Scientist: The target is the phage gp6-like head-tail connector protein from Bacillales: MLNKVKERLNSLKVPISDEEDTLLNFSIDKVTNHIKTQTNQQEMPTELNEIAIDMVVGEFLYLKKSMGQLNIETIDFSPIAKQVQDGDTNVIYAIGAEDTPEAQFNAMVEYLQHKDYDFTKFRRLTW

The starting nanobody, numbered sequentially, is: EVQLVESGGGLVQPGGSLRLSCAASGRIENIYFMGWYRQAPGKGRELVAGITDDDDTKGYADSVKGRFTISRDNAKNTLYLQMNSLRPEDTAVYYCAFVERVDPYSYTDPADYWGQGTLVTVSS

A model of the two together, with the target as the first chain:
Amino acid sequence: MLNKVKERLNSLKVPISDEEDTLLNFSIDKVTNHIKTQTNQQEMPTELNEIAIDMVVGEFLYLKKSMGQLNIETIDFSPIAKQVQDGDTNVIYAIGAEDTPEAQFNAMVEYLQHKDYDFTKFRRLTW
Amino acid sequence: EVQLVESGGGLVQPGGSLRLSCAASGRIENIYFMGWYRQAPGKGRELVAGITDDDDTKGYADSVKGRFTISRDNAKNTLYLQMNSLRPEDTAVYYCAFVERVDPYSYTDPADYWGQGTLVTVSS
Repeated sequence: MLNKVKERLNSLKVPISDEEDTLLNFSIDKVTNHIKTQTNQQEMPTELNEIAIDMVVGEFLYLKKSMGQLNIETIDFSPIAKQVQDGDTNVIYAIGAEDTPEAQFNAMVEYLQHKDYDFTKFRRLTW
Repeated sequence: EVQLVESGGGLVQPGGSLRLSCAASGRIENIYFMGWYRQAPGKGRELVAGITDDDDTKGYADSVKGRFTISRDNAKNTLYLQMNSLRPEDTAVYYCAFVERVDPYSYTDPADYWGQGTLVTVSS
């Protein structure tokens, strides 16, 4: 997972250094724990890997921006704009339009966090 | 108007221990993240330890794992960092940080709070 998250961040032109590993690993653990709770499973289902990668990227970027540690003006939003095919058309418009970097960042993070995703399809009974 | 006040820093010998505290002067209702950062001379500010508001997830920098413990009290307004087996490379100004999500449906206006910092010096 970590390597795929780093690949996604590189495609967004987000610089990654060894100092970022702590927040990045924290974000992975947070997302993974959330999905395990939502699916009631000890291991995250592999079908959710791409959703989880999106959520980790979103969490990492949100926290970095919130702490003033991210220059959003250097982000390349085009990879996320291409990824939004069945999603919110308002998100697509915000990312792909001549909006401010702030508006593009907010739309990107909202998309990546998948806050409305329904995990009940993967929920296991506790036996 | 919320202010974070760090305490517990000081001068300590290698191998010693310190406990940092961070108290908020006001009410923070929707805490999303709490963390301890540090900044050594000539370096950037780095996350040392983080914790979610419900204690589900704690994370540590590899350089402090097994030596530092992040915790908070049940009131959610005080954050702690127990630092054991301190090393000279742990010398830094330590800052606490809280992130509040004011609107649960928006990621545009997080409220972040930073303390003024407390100096930790590890020297023989």

Colleague: Every structure here, and every gain, loss or lack of change, is a computed estimate rather than a measurement.

Scientist: What happens with Y32F and G50L together?

Colleague: The binder's Tyr32, in CDR1, hydrogen-bonds to the target's Lys30 and Glu59 and packs against Glu59, Tyr62 and Leu63. Gly50, in CDR2, grazes the target's Phe26. This mutant is strongly disfavored by the calculation, with no reliable pose. Losing the hydroxyl could cost hydrogen bonds, and leucine could crowd Phe26, but the two effects can't be separated.

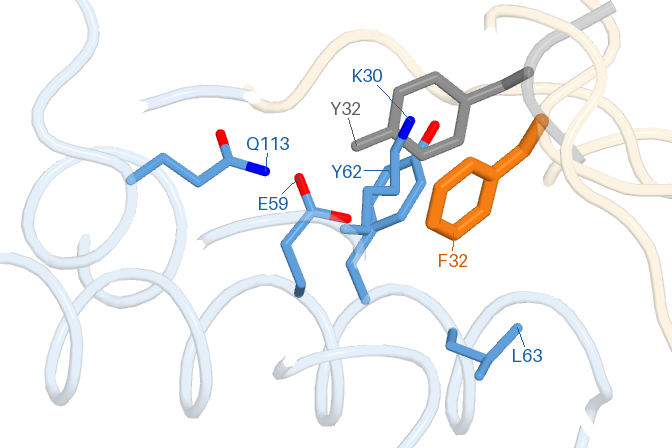
Y32F near the target's Lys30, Glu59, Tyr62 and Leu63, with the old side chain gray, the new one orange and target residues blue. Dashes in these pictures mark polar contacts in a single prediction; the discussion ignores those that don't recur across predictions.

Scientist: And G59E?

Colleague: The binder's Gly59, in CDR2, also just brushes the target's Phe26. The swap is predicted to be highly deleterious, and the complex can't be placed with confidence. There may be no room for a long, charged side chain beside that ring.

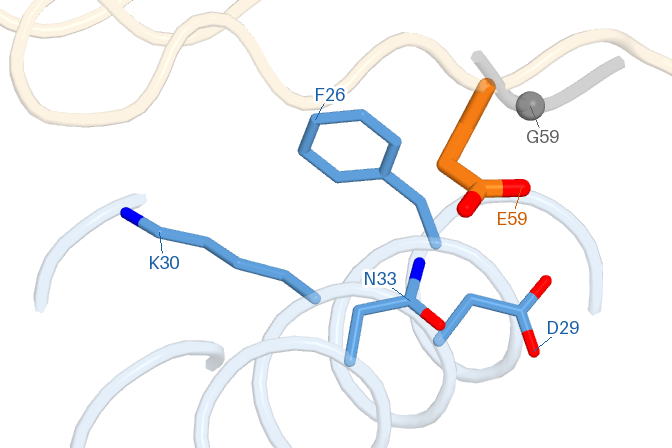
G59E with the target's Phe26, Asp29, Lys30 and Asn33.

Scientist: What about T52D?

Colleague: Thr52, in CDR2, rests against the target's Phe26 and Lys30. Aspartate is predicted to stabilize the complex, so this mutant becomes the parent. It touches the same two residues, so the contacts alone don't explain the gain, though a negative charge plausibly suits the positive lysine.

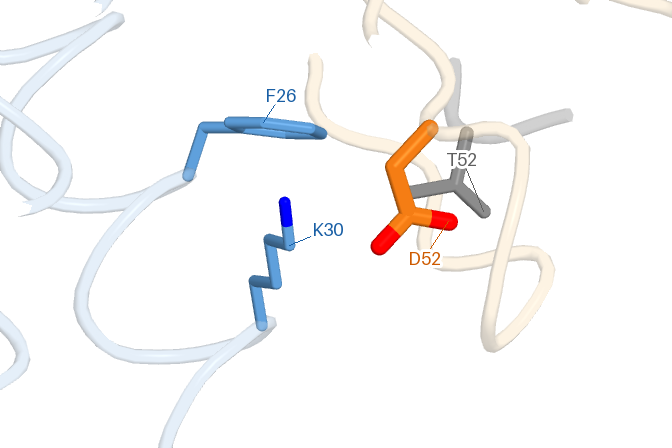
T52D beside the target's Phe26 and Lys30.

Scientist: How does D109L fare?

Colleague: Asp109, in CDR3, has no consistent contact with the target. The swap is predicted to be harmful. Leucine reaches the target's Lys65, and the binder's Ala97 and Glu100 pick up the target's Met67 and Tyr62, respectively. These additions don't account for the loss; perhaps a partly exposed position suits a polar residue better.

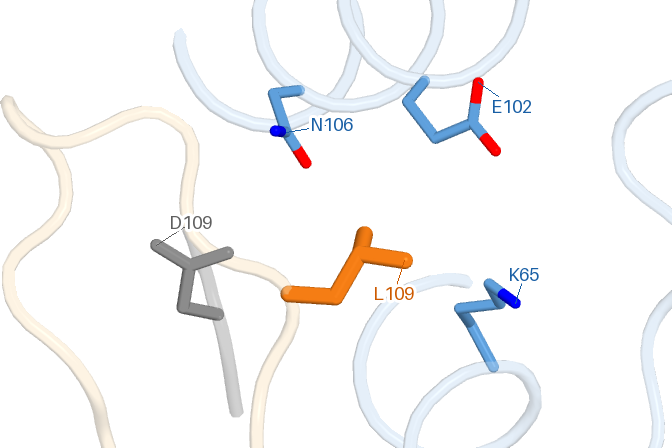
D109L with the target's Lys65, Glu102 and Asn106.

Scientist: Suppose we combine F33I and D55E.

Colleague: Phe33, in CDR1, lies against the target's Phe26, Leu63 and Met67, while Asp55, in CDR2, touches its His34. The pair is predicted to destabilize the complex. Ile33 keeps Phe26 and Leu63 but trades Met67 for Lys30, and Glu55 hydrogen-bonds to His34 and touches Asn33. The target's Lys30 gains a salt bridge with the binder's Asp52 but loses its hydrogen bond to Tyr32. Isoleucine may fill the hydrophobic patch less well, although either swap could be responsible.

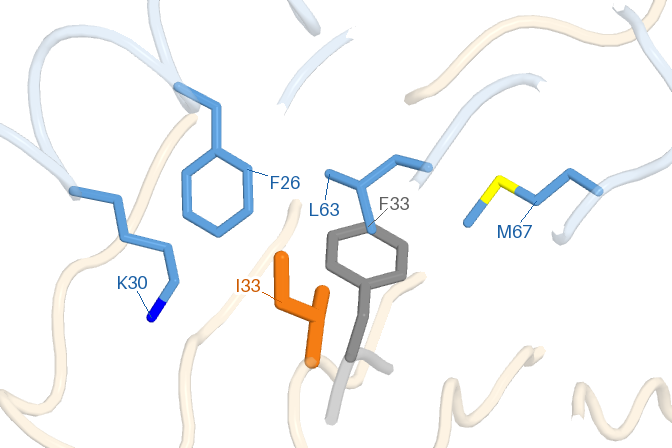
F33I among the target's Phe26, Lys30, Leu63 and Met67.

Scientist: What about F33L with V99A?

Colleague: Phe33 covers that same patch, and Val99, in CDR3, packs against the target's Ser66 and Met67. The calculation strongly disfavors this mutant and gives no trustworthy pose. Both side chains shrink, which probably leaves the surface around Met67 poorly covered.

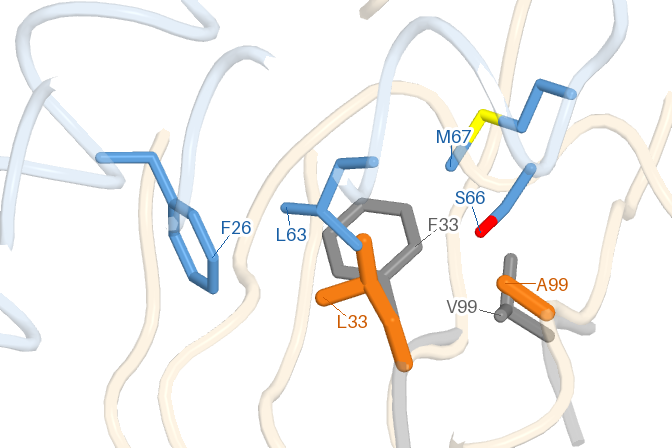
F33L and V99A overlaid on the parent's pose, with the target's Phe26, Leu63, Ser66 and Met67.

Scientist: And Y32M alone?

Colleague: In the parent, Tyr32 hydrogen-bonds to the target's Lys30 and Glu59, with its ring against Tyr62 and Leu63. Methionine is predicted to be very harmful, leaving the binding mode unresolved. It offers neither ring nor hydroxyl. Together with the Y32F mutant, that suggests this site wants tyrosine's mix of packing and hydrogen bonding.

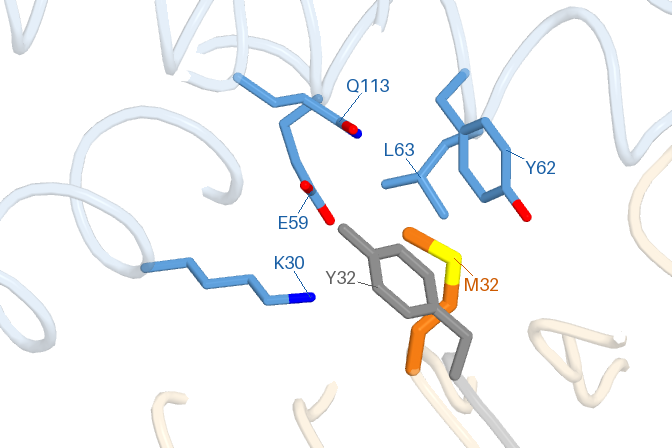
Y32M near the target's Lys30, Glu59, Tyr62 and Leu63.

Scientist: What does V102G do?

Colleague: The binder's Val102, in CDR3, makes no lasting target contact. The swap is predicted to be deleterious, even though the glycine backbone hydrogen-bonds to the target's Tyr62. Branched valine may restrain the loop, and glycine's flexibility could cost more than the new bond returns.

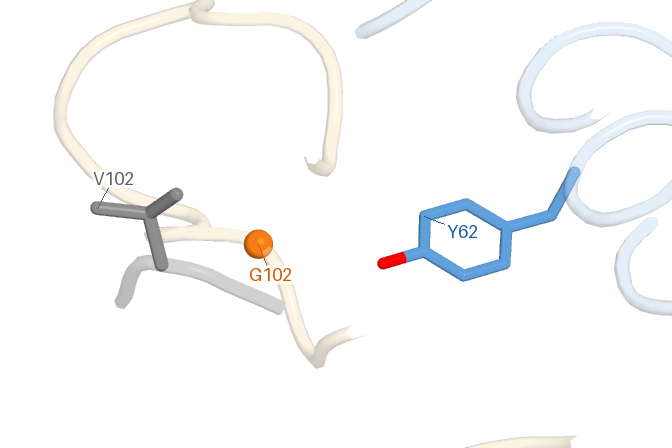
V102G and the target's Tyr62.

Scientist: How about F33S plus I51V?

Colleague: Phe33 contacts the target's Phe26, Leu63 and Met67, and Ile51, in CDR2, only skims Phe26. A large destabilization is predicted, with no dependable pose. Small, polar serine is a poor match for a hydrophobic patch and is the likelier cause, but I51V may contribute.

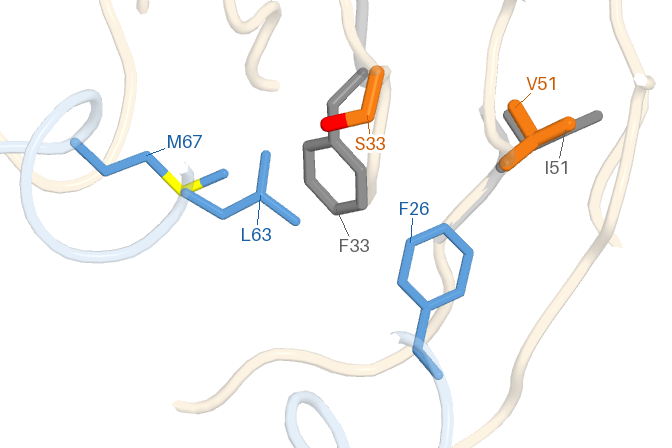
F33S and I51V overlaid on the parent's pose, with the target's Phe26, Leu63 and Met67.

Scientist: And F33L by itself?

Colleague: This replaces only the ring spanning the target's Phe26, Leu63 and Met67. It is strongly disfavored by the calculation, and no convincing pose emerges. So F33L does serious damage without V99A. Hydrophobicity alone seems insufficient: the patch probably needs phenylalanine's size and flat shape.

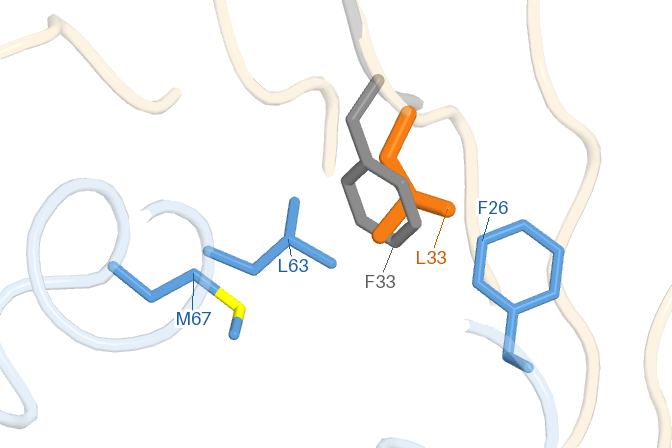
F33L with the target's Phe26, Leu63 and Met67.

Scientist: What happens with D55E and D112G?

Colleague: Asp55 touches the target's His34, and Asp112, in CDR3, sits against its Ser66 and Met67. The pair is predicted to be highly beneficial and becomes the parent. Glu55 has no stable contact, while Gly112 forms a backbone-to-backbone hydrogen bond with Ser66. The binder's Ala97 gains the target's Met67, Val99 gains Leu63, and Tyr107's backbone bonds to Glu110, though the binder's Tyr37 loses Met67. Removing a side chain may let CDR3 settle closer, but this mutant can't assign the credit.

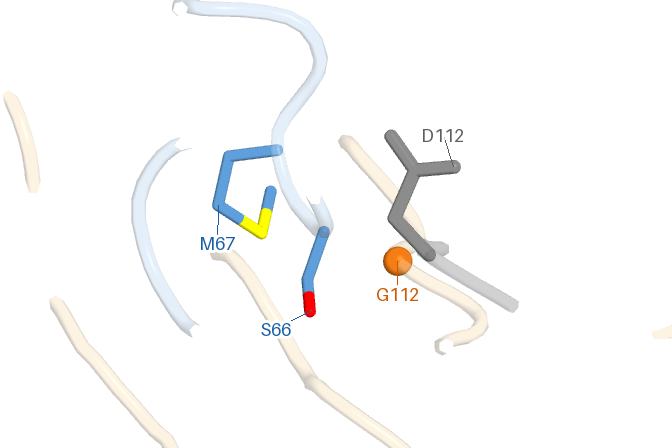
D112G beside the target's Ser66 and Met67.

Scientist: What about D52E with T57I?

Colleague: Asp52 now touches only the target's Lys30. Thr57, also in CDR2, packs against the target's Phe26, Asp29 and Lys30 and hydrogen-bonds to Asn33. This mutant is predicted to destabilize the complex severely, and its placement is uncertain. Isoleucine can't make threonine's hydrogen bond, and glutamate may be too long; either could be the cause.

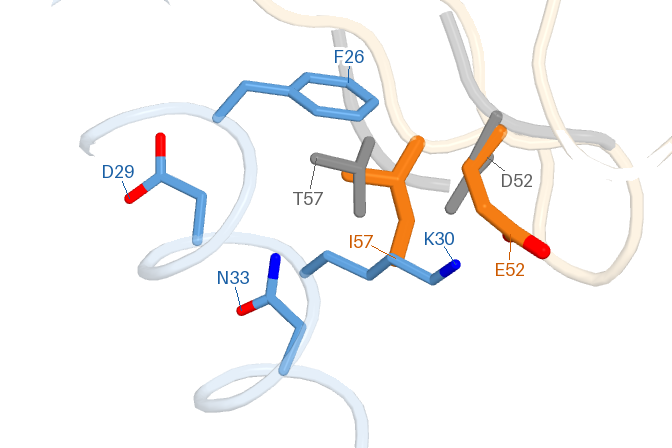
T57I and D52E with the target's Phe26, Asp29, Lys30 and Asn33.

Scientist: And G112R?

Colleague: Gly112 has that backbone bond to the target's Ser66. Arginine is disfavored by the calculation. It packs against Ser66 and Met67, much as aspartate did, but the backbone bond disappears. The binder's Val99 also loses the target's Leu63, and framework Trp114 loses Gln69. With side chains of either charge lacking that bond, bulk is the likely obstacle.

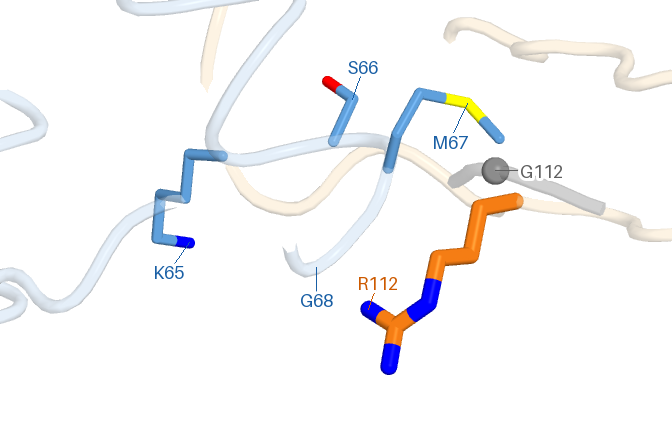
G112R with the target's Lys65, Ser66, Met67 and Gly68.

Scientist: How do E55D and P110S fare together?

Colleague: Glu55 has no regular partner, and Pro110, in CDR3, leans on the target's Tyr62 and Ser66. The pair is predicted to be neutral, so the parent stays. Asp55 likewise holds no contact, while Ser110 keeps Tyr62 and hydrogen-bonds to Ser66, perhaps replacing the lost packing. The binder's Asp109 also no longer sits close to the target's like-charged Glu102. Unless the swaps cancel, position 55 matters little, pointing to D112G as the source of the earlier gain.

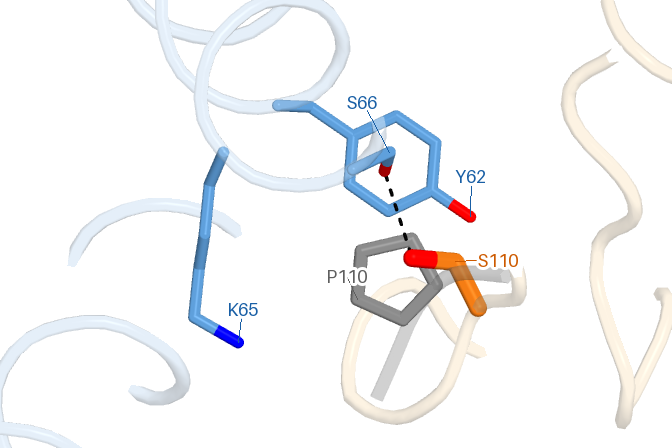
P110S near the target's Tyr62, Lys65 and Ser66.

Scientist: What about T108A?

Colleague: Thr108, in CDR3, touches the target's Asn106 and hydrogen-bonds to its Glu110. The swap is predicted to be harmless but no improvement, so it isn't kept. Alanine retains Asn106 and loses the bond, which may be worth little where water competes for it.

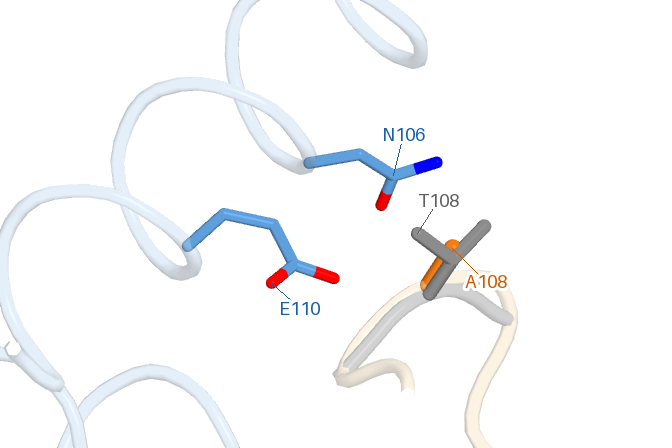
T108A with the target's Asn106 and Glu110.

Scientist: Which design is best overall?

Colleague: The one carrying T52D, D55E and D112G, which has a confident modelled interface and is strongly favored over the start: EVQLVESGGGLVQPGGSLRLSCAASGRIENIYFMGWYRQAPGKGRELVAGIDDDEDTKGYADSVKGRFTISRDNAKNTLYLQMNSLRPEDTAVYYCAFVERVDPYSYTDPAGYWGQGTLVTVSS

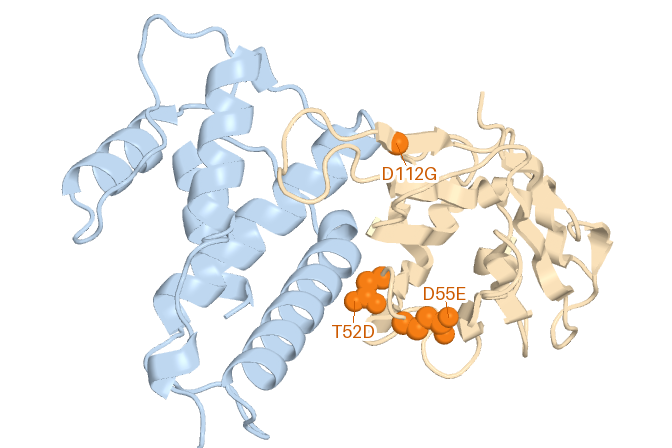
The whole final complex, with the target pale blue, the binder pale orange and side chains that differ from the start as orange spheres.

Scientist: So what does this target want from a binder?

Colleague: The predictions favor aromatic residues against its helices: Phe33 on the target's Phe26 and Leu63, and Tyr32 on Tyr62 and Leu63 with a hydrogen bond to Glu59. They favor aspartate at binder position 52, beside the target's Lys30, and glycine at 112, whose backbone can reach Ser66. The binder's Thr57, Val99, Tyr107 and Trp114 also carry contacts, though none was changed alone. Binder positions 55, 108 and 110 appear tolerant of the modest swaps tried.

They argue against shrinking the two CDR1 rings, putting glutamate at binder position 59, or adding bulk at 112. They also favor keeping the binder's Val102 and Asp109, since an extra contact at either came with a worse predicted complex.